# Changing a 72-residue minibinder against a TaqI-like specificity domain

The target is the TaqI-like C-terminal specificity domain-containing protein from Caldiserica bacterium CG17_big_fil_post_rev_8_21_14_2_50_35_7.

Target sequence: MIILQFFAYLIKISSKYLLAILNSKLMSFYHKEKYLDPLKNLFQKILIANAKKFPIKIIPESEQQPLIKLVNKMLSLNKRLNEIGDKKTDERAGIEEEIKKTDNEIDELVYKIYGITDEEKKIIEESLK

Starting binder sequence: SSRRQDNTNLFIEYSDDFEAMLADIKTVMDEAEGKLSDEETLAEVFKVIARWKEKVGDPKFDRLVGYFMSLA

The predicted pose of the binder on its target:
């Protein structure tokens, strides 16, 4: 892909939507398979090829909004976590639980956007253990 | 603990800087349209990236930028 075309894609999407994609398990799996573990695995390569347009998928701005909201929620939760530090054990545990939940919601929406099946999701998540 | 969790911390910690860098890239590309060659435009984009890496001055931001560029 021409590097300038990559940047041209960036002007079509929200930066928060991009951050959600970059943060997701799907994109971590793509990066692992492409750059960190180049050994041939035909089954995993077939999965990646079927996911096509893999690094960044362009969708209408209105369809980006659910991910943007979850990113804003994640940012707010992390700001609160930093404010309380190590004090108030119950509040800290509650925020950490909400962070995990929000992180999972981001991943599920990213899977949906890319049309990842339940079978493919299992392969992706097992690979990232 | 996975590579994903490490990237999550980087994205949250540097999200404002990263978003500001992307906004500057968009501005450079918009201003270059119809005025600069592709090579000149890319040079201006890389100048934005270099200036942001120097401004933030933190290897963690450099890793975030590197991860982002690896998708190109």
């Amino acid at each position: 892909m021409i590097i300038l075309q990559f940047f041209a894609y960036l002007i079509k999407i929200s930066s928060k939507y991009l951050l959600a994609i970059l943060n997701s398990k799907l994109m971590s799996f793509y990066h692992k398979e492409k750059y960190l573990d180049p050994l041939k695995n035909l089954f995993q390569k077939i999965l990646i090829a079927n996911a096509k347009k893999f690094p960044i998928k362009i969708i209408p701005e209105s369809e980006q909004q659910p991910l943007i909201k979850l990113v804003n929620k994640m940012l707010s939760l992390n700001k609160r976590l930093n404010e309380i530090g190590d004090k108030k054990t119950d509040e800290r545990a509650g925020i950490e639980e909400e962070i995990k939940k929000t992180d999972n919601e981001i991943d599920e929406l990213v899977y949906k956007i890319y049309g990842i099946t339940d079978e493919e999701k299992k392969i992706i998540e097992e690979s990232l253990k | 603990s996975s590579r994903r969790q490490d990237n999550t911390n980087l994205f949250i910690e540097y999200s404002d800087d990263f978003e500001a860098m992307l906004a500057d890239i968009k501005t450079v590309m918009d201003e270059a349209e119809g005025k600069l060659s592709d090579e000149e435009t890319l040079a201006e984009v890389f100048k934005v990236i270099a200036r942001w890496k120097e401004k933030v001055g933190d290897p963690k931001f450099d890793r975030l930028v590197g991860y982002f560029m690896s998708l190109a």

Every structure and every binding outcome described here comes from computation, not from laboratory measurement.

1. The first mutant carries two changes to the starting design, which serves as the first reference: F to D at position 11 and I to S at position 49. The pair brings a large predicted loss, so the reference stays. In the reference, binder F11, on helix 1, packs against target L19, L22 and N23, while binder I49, on helix 2, packs against target F7. The mutant's modelled complex is too uncertain for its new contacts to be read. A likely reason is that both changes put polar side chains, one of them charged, where the target offers mainly nonpolar surface. The test cannot divide the blame between them.

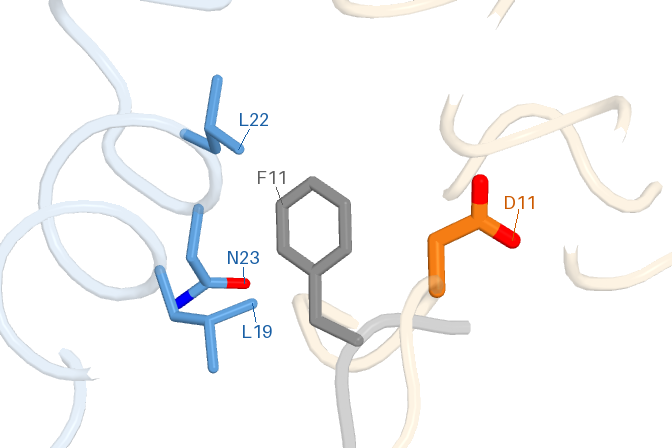
Binder position 11 with F to D, the old side chain in gray, the new one in orange and target residues L19, L22 and N23 in blue. Only one of the repeated predictions is pictured each time, with dashes for its possible hydrogen bonds; the description keeps to bonds found in a majority of the models.

2. The next mutant combines E to R at position 19 with K to M at position 26, both on helix 1. It is predicted to bind far more weakly, and the reference is kept. Binder E19 starts with a hydrogen bond to target S15, a salt bridge with target K16 and packing on target L19; binder K26 packs on target I11. Again the model gives no reliable placement for the mutant. Arginine would set a positive charge near the positive K16, which may explain part of the loss, though the change at 26 is not tested separately.

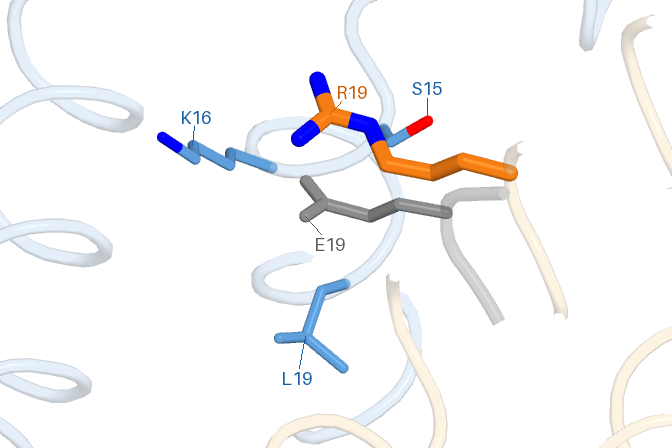
Binder position 19 with E to R, shown with target residues S15, K16 and L19.

3. This mutant returns to position 11 with a single change, F to L. Predicted affinity is essentially unchanged, and the reference stays. Binder L11 still packs on target L19, L22 and N23, just as the phenylalanine does, and binder L71 gains packing on target P55. Leucine is smaller and has no aromatic ring, but it is also nonpolar, which probably suffices here. Beside the first mutant, this suggests that position 11 tolerates a change of nonpolar side chain better than it would a charge.

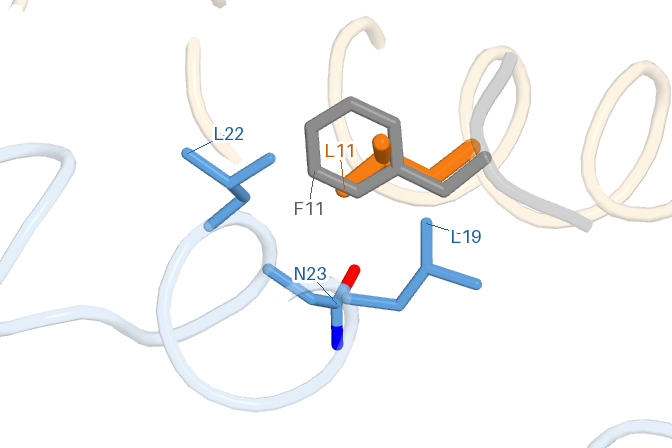
Binder position 11 with F to L, shown with target residues L19, L22 and N23.

4. Here the change is K to Q at position 53, on helix 2. The model predicts a large gain, and this mutant becomes the new reference. Neither the lysine nor the glutamine has a steady contact with the target, so the side chain itself does not explain the result. What differs is the pose, which shifts. The backbone of binder F11 now hydrogen-bonds to target N23, binder I12 packs on target L19, and binder S15 packs on target L75. In exchange, F11 loses target L19, I12 loses target N78, and binder I25 loses target F7. The change removes a positive charge, but how that would move the pose is not visible in the contacts.

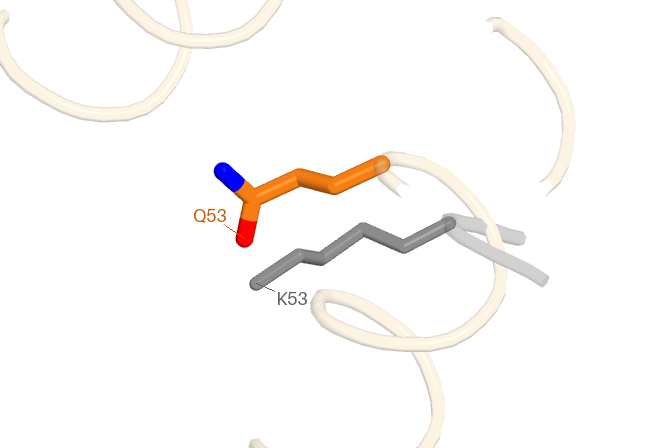
Binder position 53 with K to Q, where no target residue is close enough to be drawn.

5. The fifth mutant changes V to I at position 45, on helix 2. This small enlargement is expected to reduce affinity greatly, and the reference keeps glutamine at 53 and valine at 45. Binder residue 45 packs on target F7 before and after, so the local contact survives. The pose, however, shifts: the F11 backbone bond to target N23 disappears, along with I12's packing on target L19 and S15's on target L75. Binder E19 regains its hydrogen bond to target S15 and its salt bridge with target K16, yet these do not rescue the prediction. The extra bulk may disturb the fit of the helix in this pose.

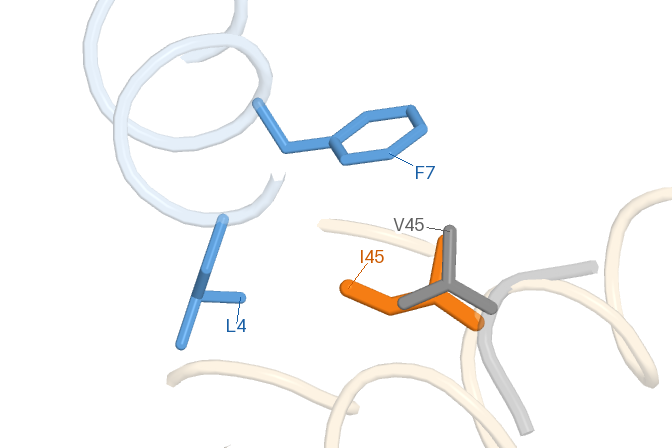
Binder position 45 with V to I, shown with target residues L4 and F7.

6. V to I at position 45 appears again, now joined by E to K at position 54. Predicted affinity falls sharply once more, and the reference is unchanged. Isoleucine keeps its packing on target F7, and position 54 has no steady target contact with either side chain. Binder I12 loses target L19, while binder I25 exchanges target I11 for target F7. Since the change at 45 alone also gives a large predicted loss, the simplest inference is that reversing the charge at 54 does not repair it. Whether lysine there does harm of its own remains open.

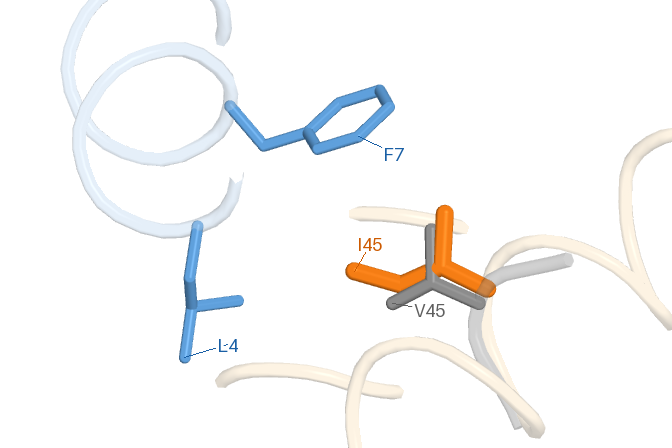
Binder position 45 with V to I, in the mutant that also has E to K at 54, shown with target residues L4 and F7.

7. Two neighbors on helix 2 change together: D to W at position 38 and T to I at position 41. The result is a large predicted loss, and the reference stays. Binder D38 hydrogen-bonds to the backbone of target M1 and packs on target M1 and L4; tryptophan keeps only the packing on M1. Binder residue 41 packs on target L4 throughout. The pose shifts, and binder R4 gains salt bridges with target D103 and D107, but the F11 backbone bond to target N23 is lost, as is I12's packing on L19 and N23. The large tryptophan may be hard to fit, though the two changes are not separated.

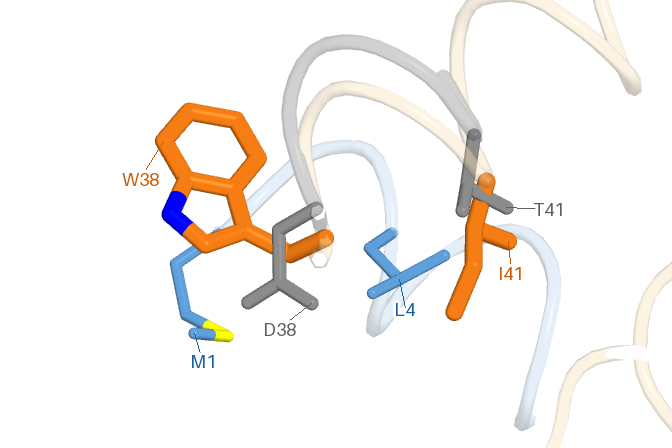
Binder positions 38 and 41 with D to W and T to I, shown with target residues M1 and L4.

8. This mutant pairs S to I at position 2, in the loop before helix 1, with E to I at position 19. It is predicted to bind more weakly, by a plain margin, and is not carried forward. Position 2 has no steady target contact in either form. At 19, isoleucine packs on target S15, K16 and L19, where glutamate packs on S15 alone. More local packing therefore does not bring better predicted binding. The pose shifts and the F11 backbone bond to target N23 is lost; giving up an acidic side chain near the basic K16 may also count against the mutant.

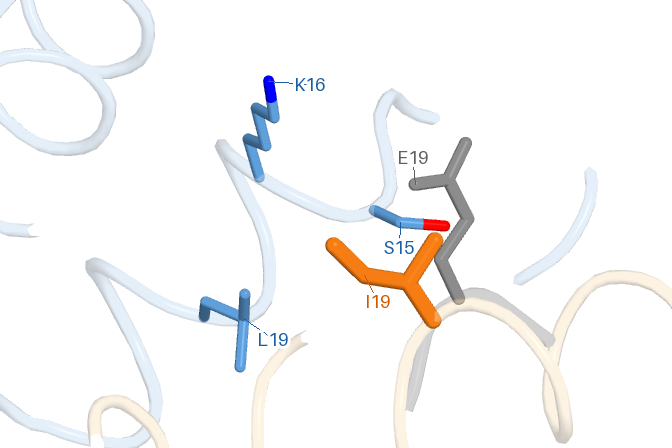
Binder position 19 with E to I, shown with target residues S15, K16 and L19.

9. At the binder's last residue, the change is A to R at position 72. A large predicted loss follows, and alanine is retained in the reference. Alanine packs on target F6; arginine reaches both F6 and target I3. Binder F11 also gains target L19, I25 gains target F7, and F68 gains target F6, while I12 loses target N23. By contacts alone, this looks like an improvement, so they do not explain the loss. One possible reason is the cost of placing a positive charge against two nonpolar residues.

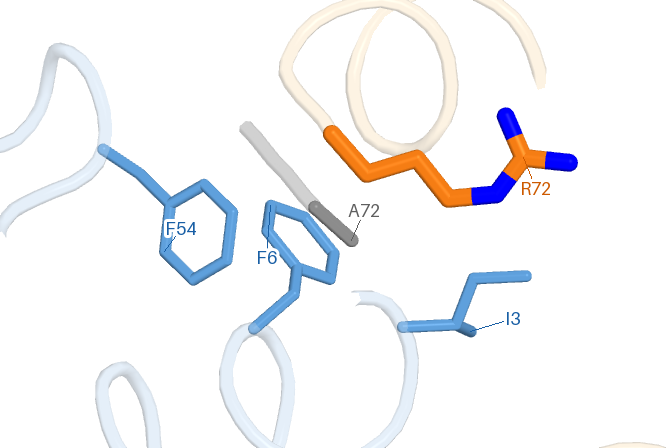
Binder position 72 with A to R, shown with target residues I3, F6 and F54.

10. The next mutant joins S to Q at position 15 with V to I at position 45. Predicted affinity rises by a large step, and both changes enter the reference. Binder S15 packs on target L75, whereas Q15 makes only marginal contact with target K16; I45 still packs on target F7. The pose shifts again. Binder R3 gains a hydrogen bond to target S28, and the side chain of binder R4 bonds to the backbone of target N23 and packs on that residue. F11 gives up its contacts with target L22 and N23. Isoleucine at 45 fared badly without Q15, so its effect appears to depend on its surroundings. Glutamine at 15 is not tested alone, and the gain belongs to the pair.

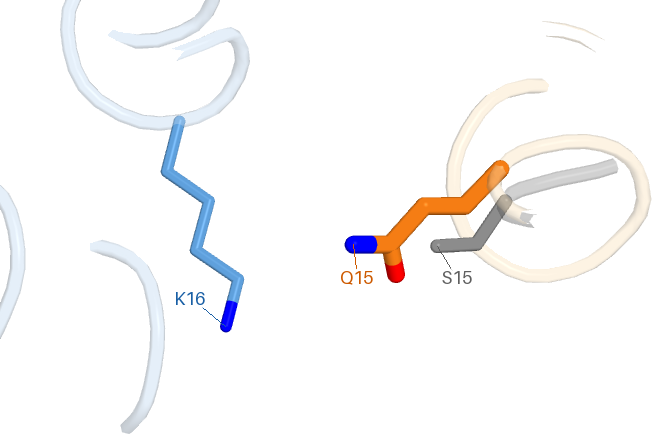
Binder position 15 with S to Q, shown with target residue K16.

11. Position 38 is revisited with D to G. The model predicts no real difference, and the reference keeps aspartate. Binder D38 packs on target M1 and L4, while glycine, having no side chain to offer, only grazes them. That so little changes suggests the aspartate's contacts contribute modestly in this pose. The large loss seen with tryptophan at 38 and isoleucine at 41 is thus unlikely to come merely from losing the aspartate.

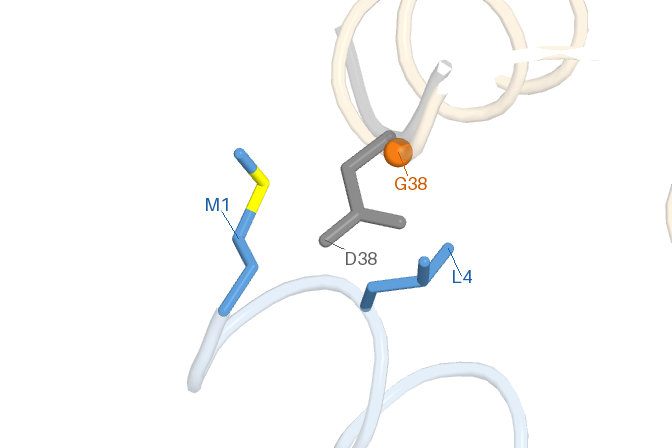
Binder position 38 with D to G, shown with target residues M1 and L4.

12. On helix 3, the change is F to M at position 68. Predicted affinity holds level, and the reference remains as it was. Binder F68 packs on target L10, S15, L18, L19 and L22; methionine keeps S15, L18 and L19. Nearby, binder M69 picks up target L10, which may offset part of the loss. Binder R3 loses its hydrogen bonds to target S28 and the backbone of target N23, with no net penalty predicted. Methionine is flexible and nonpolar, a plausible substitute on this leucine-rich surface.

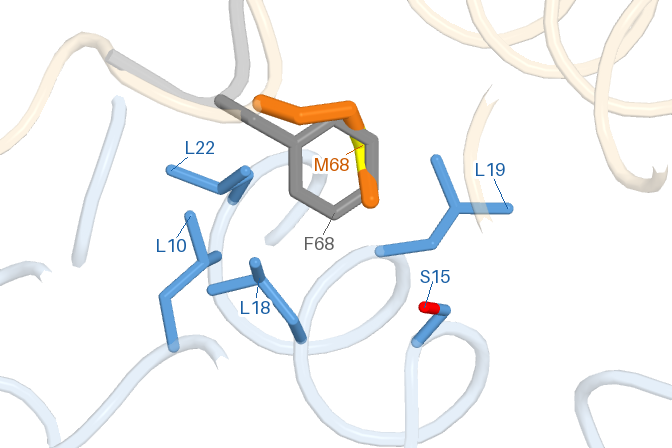
Binder position 68 with F to M, shown with target residues L10, S15, L18, L19 and L22.

13. The same position now takes F to K. This mutant is predicted to bind far more weakly, and phenylalanine stays in the reference. The lysine packs on target L18, L19 and L22 and hydrogen-bonds to the backbone of target S15, so it is hardly idle. Binder R3 loses the same two hydrogen bonds as in the methionine mutant, which makes their loss a poor explanation by itself. The clearer contrast is charge: lysine brings a positive one into a largely nonpolar patch, and a single new hydrogen bond probably does not repay that cost.

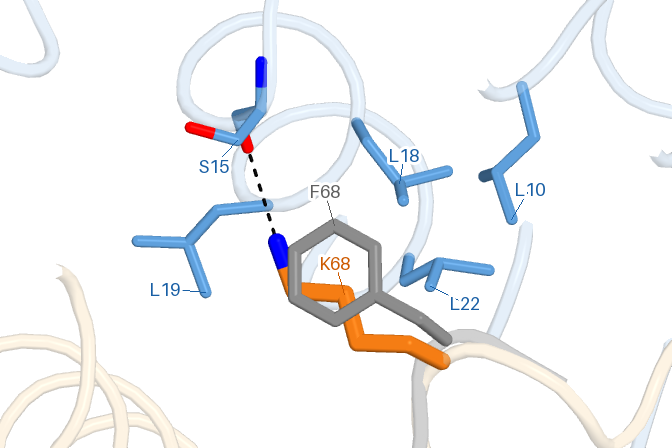
Binder position 68 with F to K, shown with target residues L10, S15, L18, L19 and L22.

14. M to F at position 29, on helix 1, is the next change. It leaves predicted affinity about where it was, and methionine is kept. Both side chains pack on target L4, F7 and A8, and phenylalanine adds target I11. Elsewhere, binder Y67 loses a hydrogen bond to the backbone of target N23. The site seems to accept either nonpolar side chain, aromatic or not, and the extra contact earns no predicted advantage.

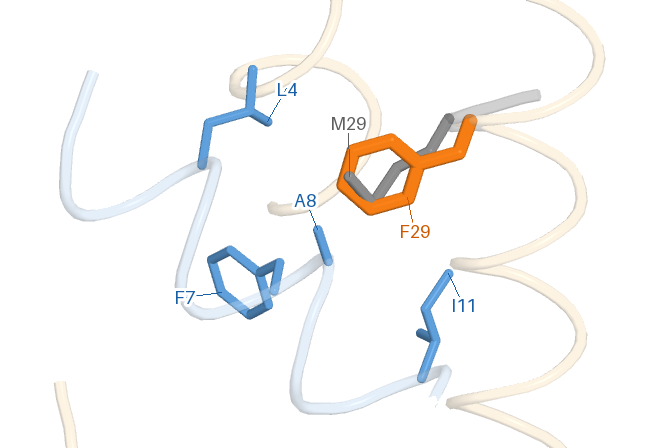
Binder position 29 with M to F, shown with target residues L4, F7, A8 and I11.

15. This mutant combines E to T at position 39 with Y to S at position 67. Binding is predicted to be nearly the same, and the reference does not change. Binder E39 has no steady contact, and threonine only brushes target M1. Binder Y67 does much more: it packs on target L22 and hydrogen-bonds to target N23 and to the backbones of L22 and N23. Serine is too small to keep these and barely meets L22. New hydrogen bonds from binder R3 to the L22 backbone, and from the backbone of R4 to N23, may compensate.

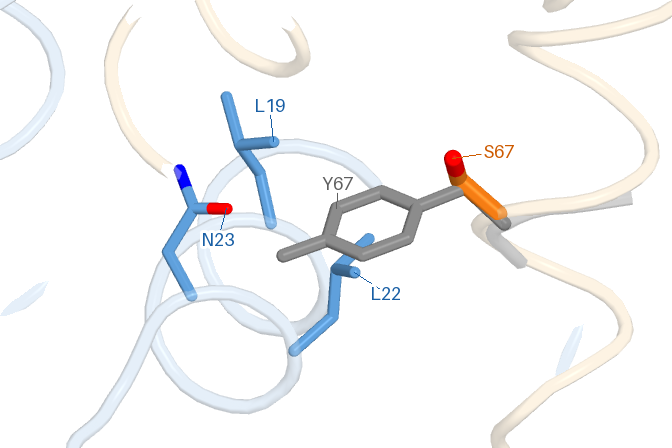
Binder position 67 with Y to S, shown with target residues L19, L22 and N23.

16. Near the start of helix 1, the change is R to G at position 4. A large predicted loss results, and arginine remains. Binder R4 forms salt bridges with target D103 and D107, packs on D103 and N23, and hydrogen-bonds to the N23 backbone. Glycine keeps no steady contact. The pose shifts too: binder T8 loses target N23 and N78, and R3 loses target S28, although F11 regains target L22 and N23. Losing a positive charge that faces two acidic residues is the likeliest reason.

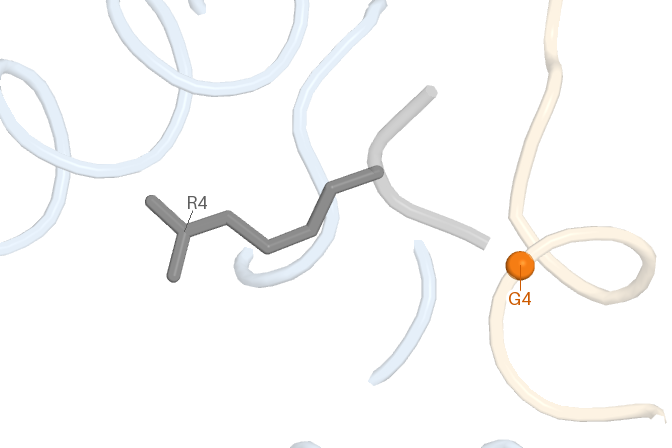
Binder position 4 with R to G, where no target residue is close enough to be drawn.

17. Position 49 is now tested by itself with I to E. Predicted affinity barely moves, and isoleucine stays. Its packing on target F7 shrinks to a marginal touch with glutamate. The contact therefore seems to matter little in this pose, perhaps because other nonpolar binder residues also pack on F7.

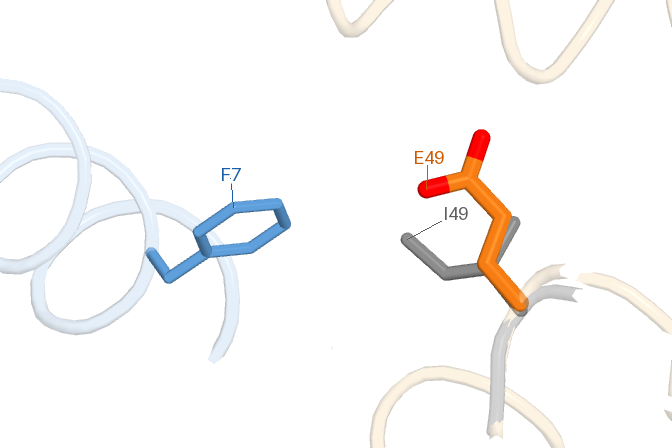
Binder position 49 with I to E, shown with target residue F7.

18. The last mutant changes A to E at position 43, on helix 2. No meaningful difference in affinity is predicted, and alanine is retained. Neither side chain has a steady contact with the target, which fits the flat result: the added negative charge has no evident partner or obstacle there.

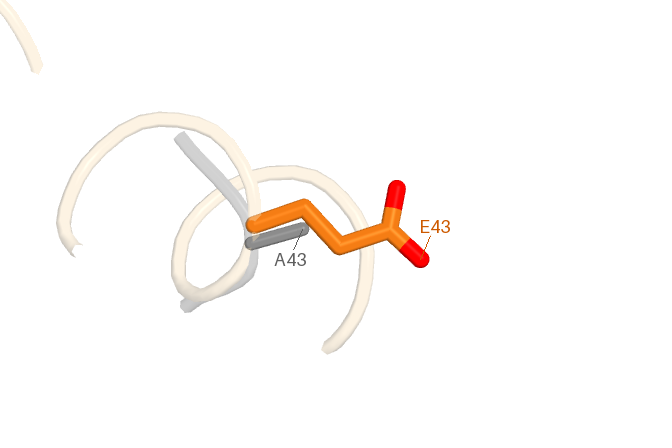
Binder position 43 with A to E, where no target residue is close enough to be drawn.

The best design is therefore the reference set by the tenth mutant. It differs from the start by K to Q at 53, S to Q at 15 and V to I at 45, and its predicted affinity is far higher.

Final binder sequence: SSRRQDNTNLFIEYQDDFEAMLADIKTVMDEAEGKLSDEETLAEIFKVIARWQEKVGDPKFDRLVGYFMSLA

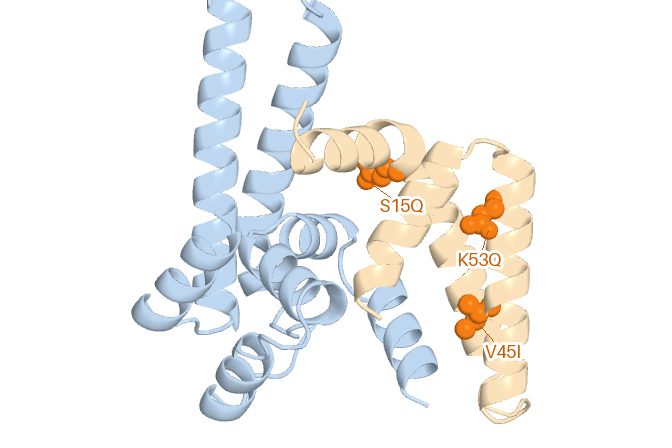
The whole final complex, with the target in pale blue, the binder in pale orange and the side chains that differ from the start as orange spheres.

What the predictions favor for this target is a broad nonpolar face with a basic anchor at one edge. Binder position 68 should carry a nonpolar side chain against target L10, L18, L19 and L22: phenylalanine and methionine score alike, while lysine loses heavily. Position 11 accepts phenylalanine or leucine, at least in the starting design, and aspartate there is suspect, though tested only alongside a second change. Position 29 suits methionine or phenylalanine near target L4, F7 and A8.

The basic anchor is R4, which faces target D103 and D107 and should be kept. At position 19, an acidic residue near target K16 looks preferable to arginine or isoleucine, but both replacements came with another change. At the end of the chain, small A72 is favored over arginine.

Some positions leave more freedom. D38 can become glycine, I49 can become glutamate and A43 can become glutamate with little predicted effect; Y67 can become serine when E39 becomes threonine. Tryptophan at 38 together with isoleucine at 41 is best avoided. Isoleucine at 45 is favored with glutamine at 15, not with serine there. Finally, glutamine at 53 shows that a residue without target contact can still matter to the prediction, so a contact count alone is a poor guide to what to change.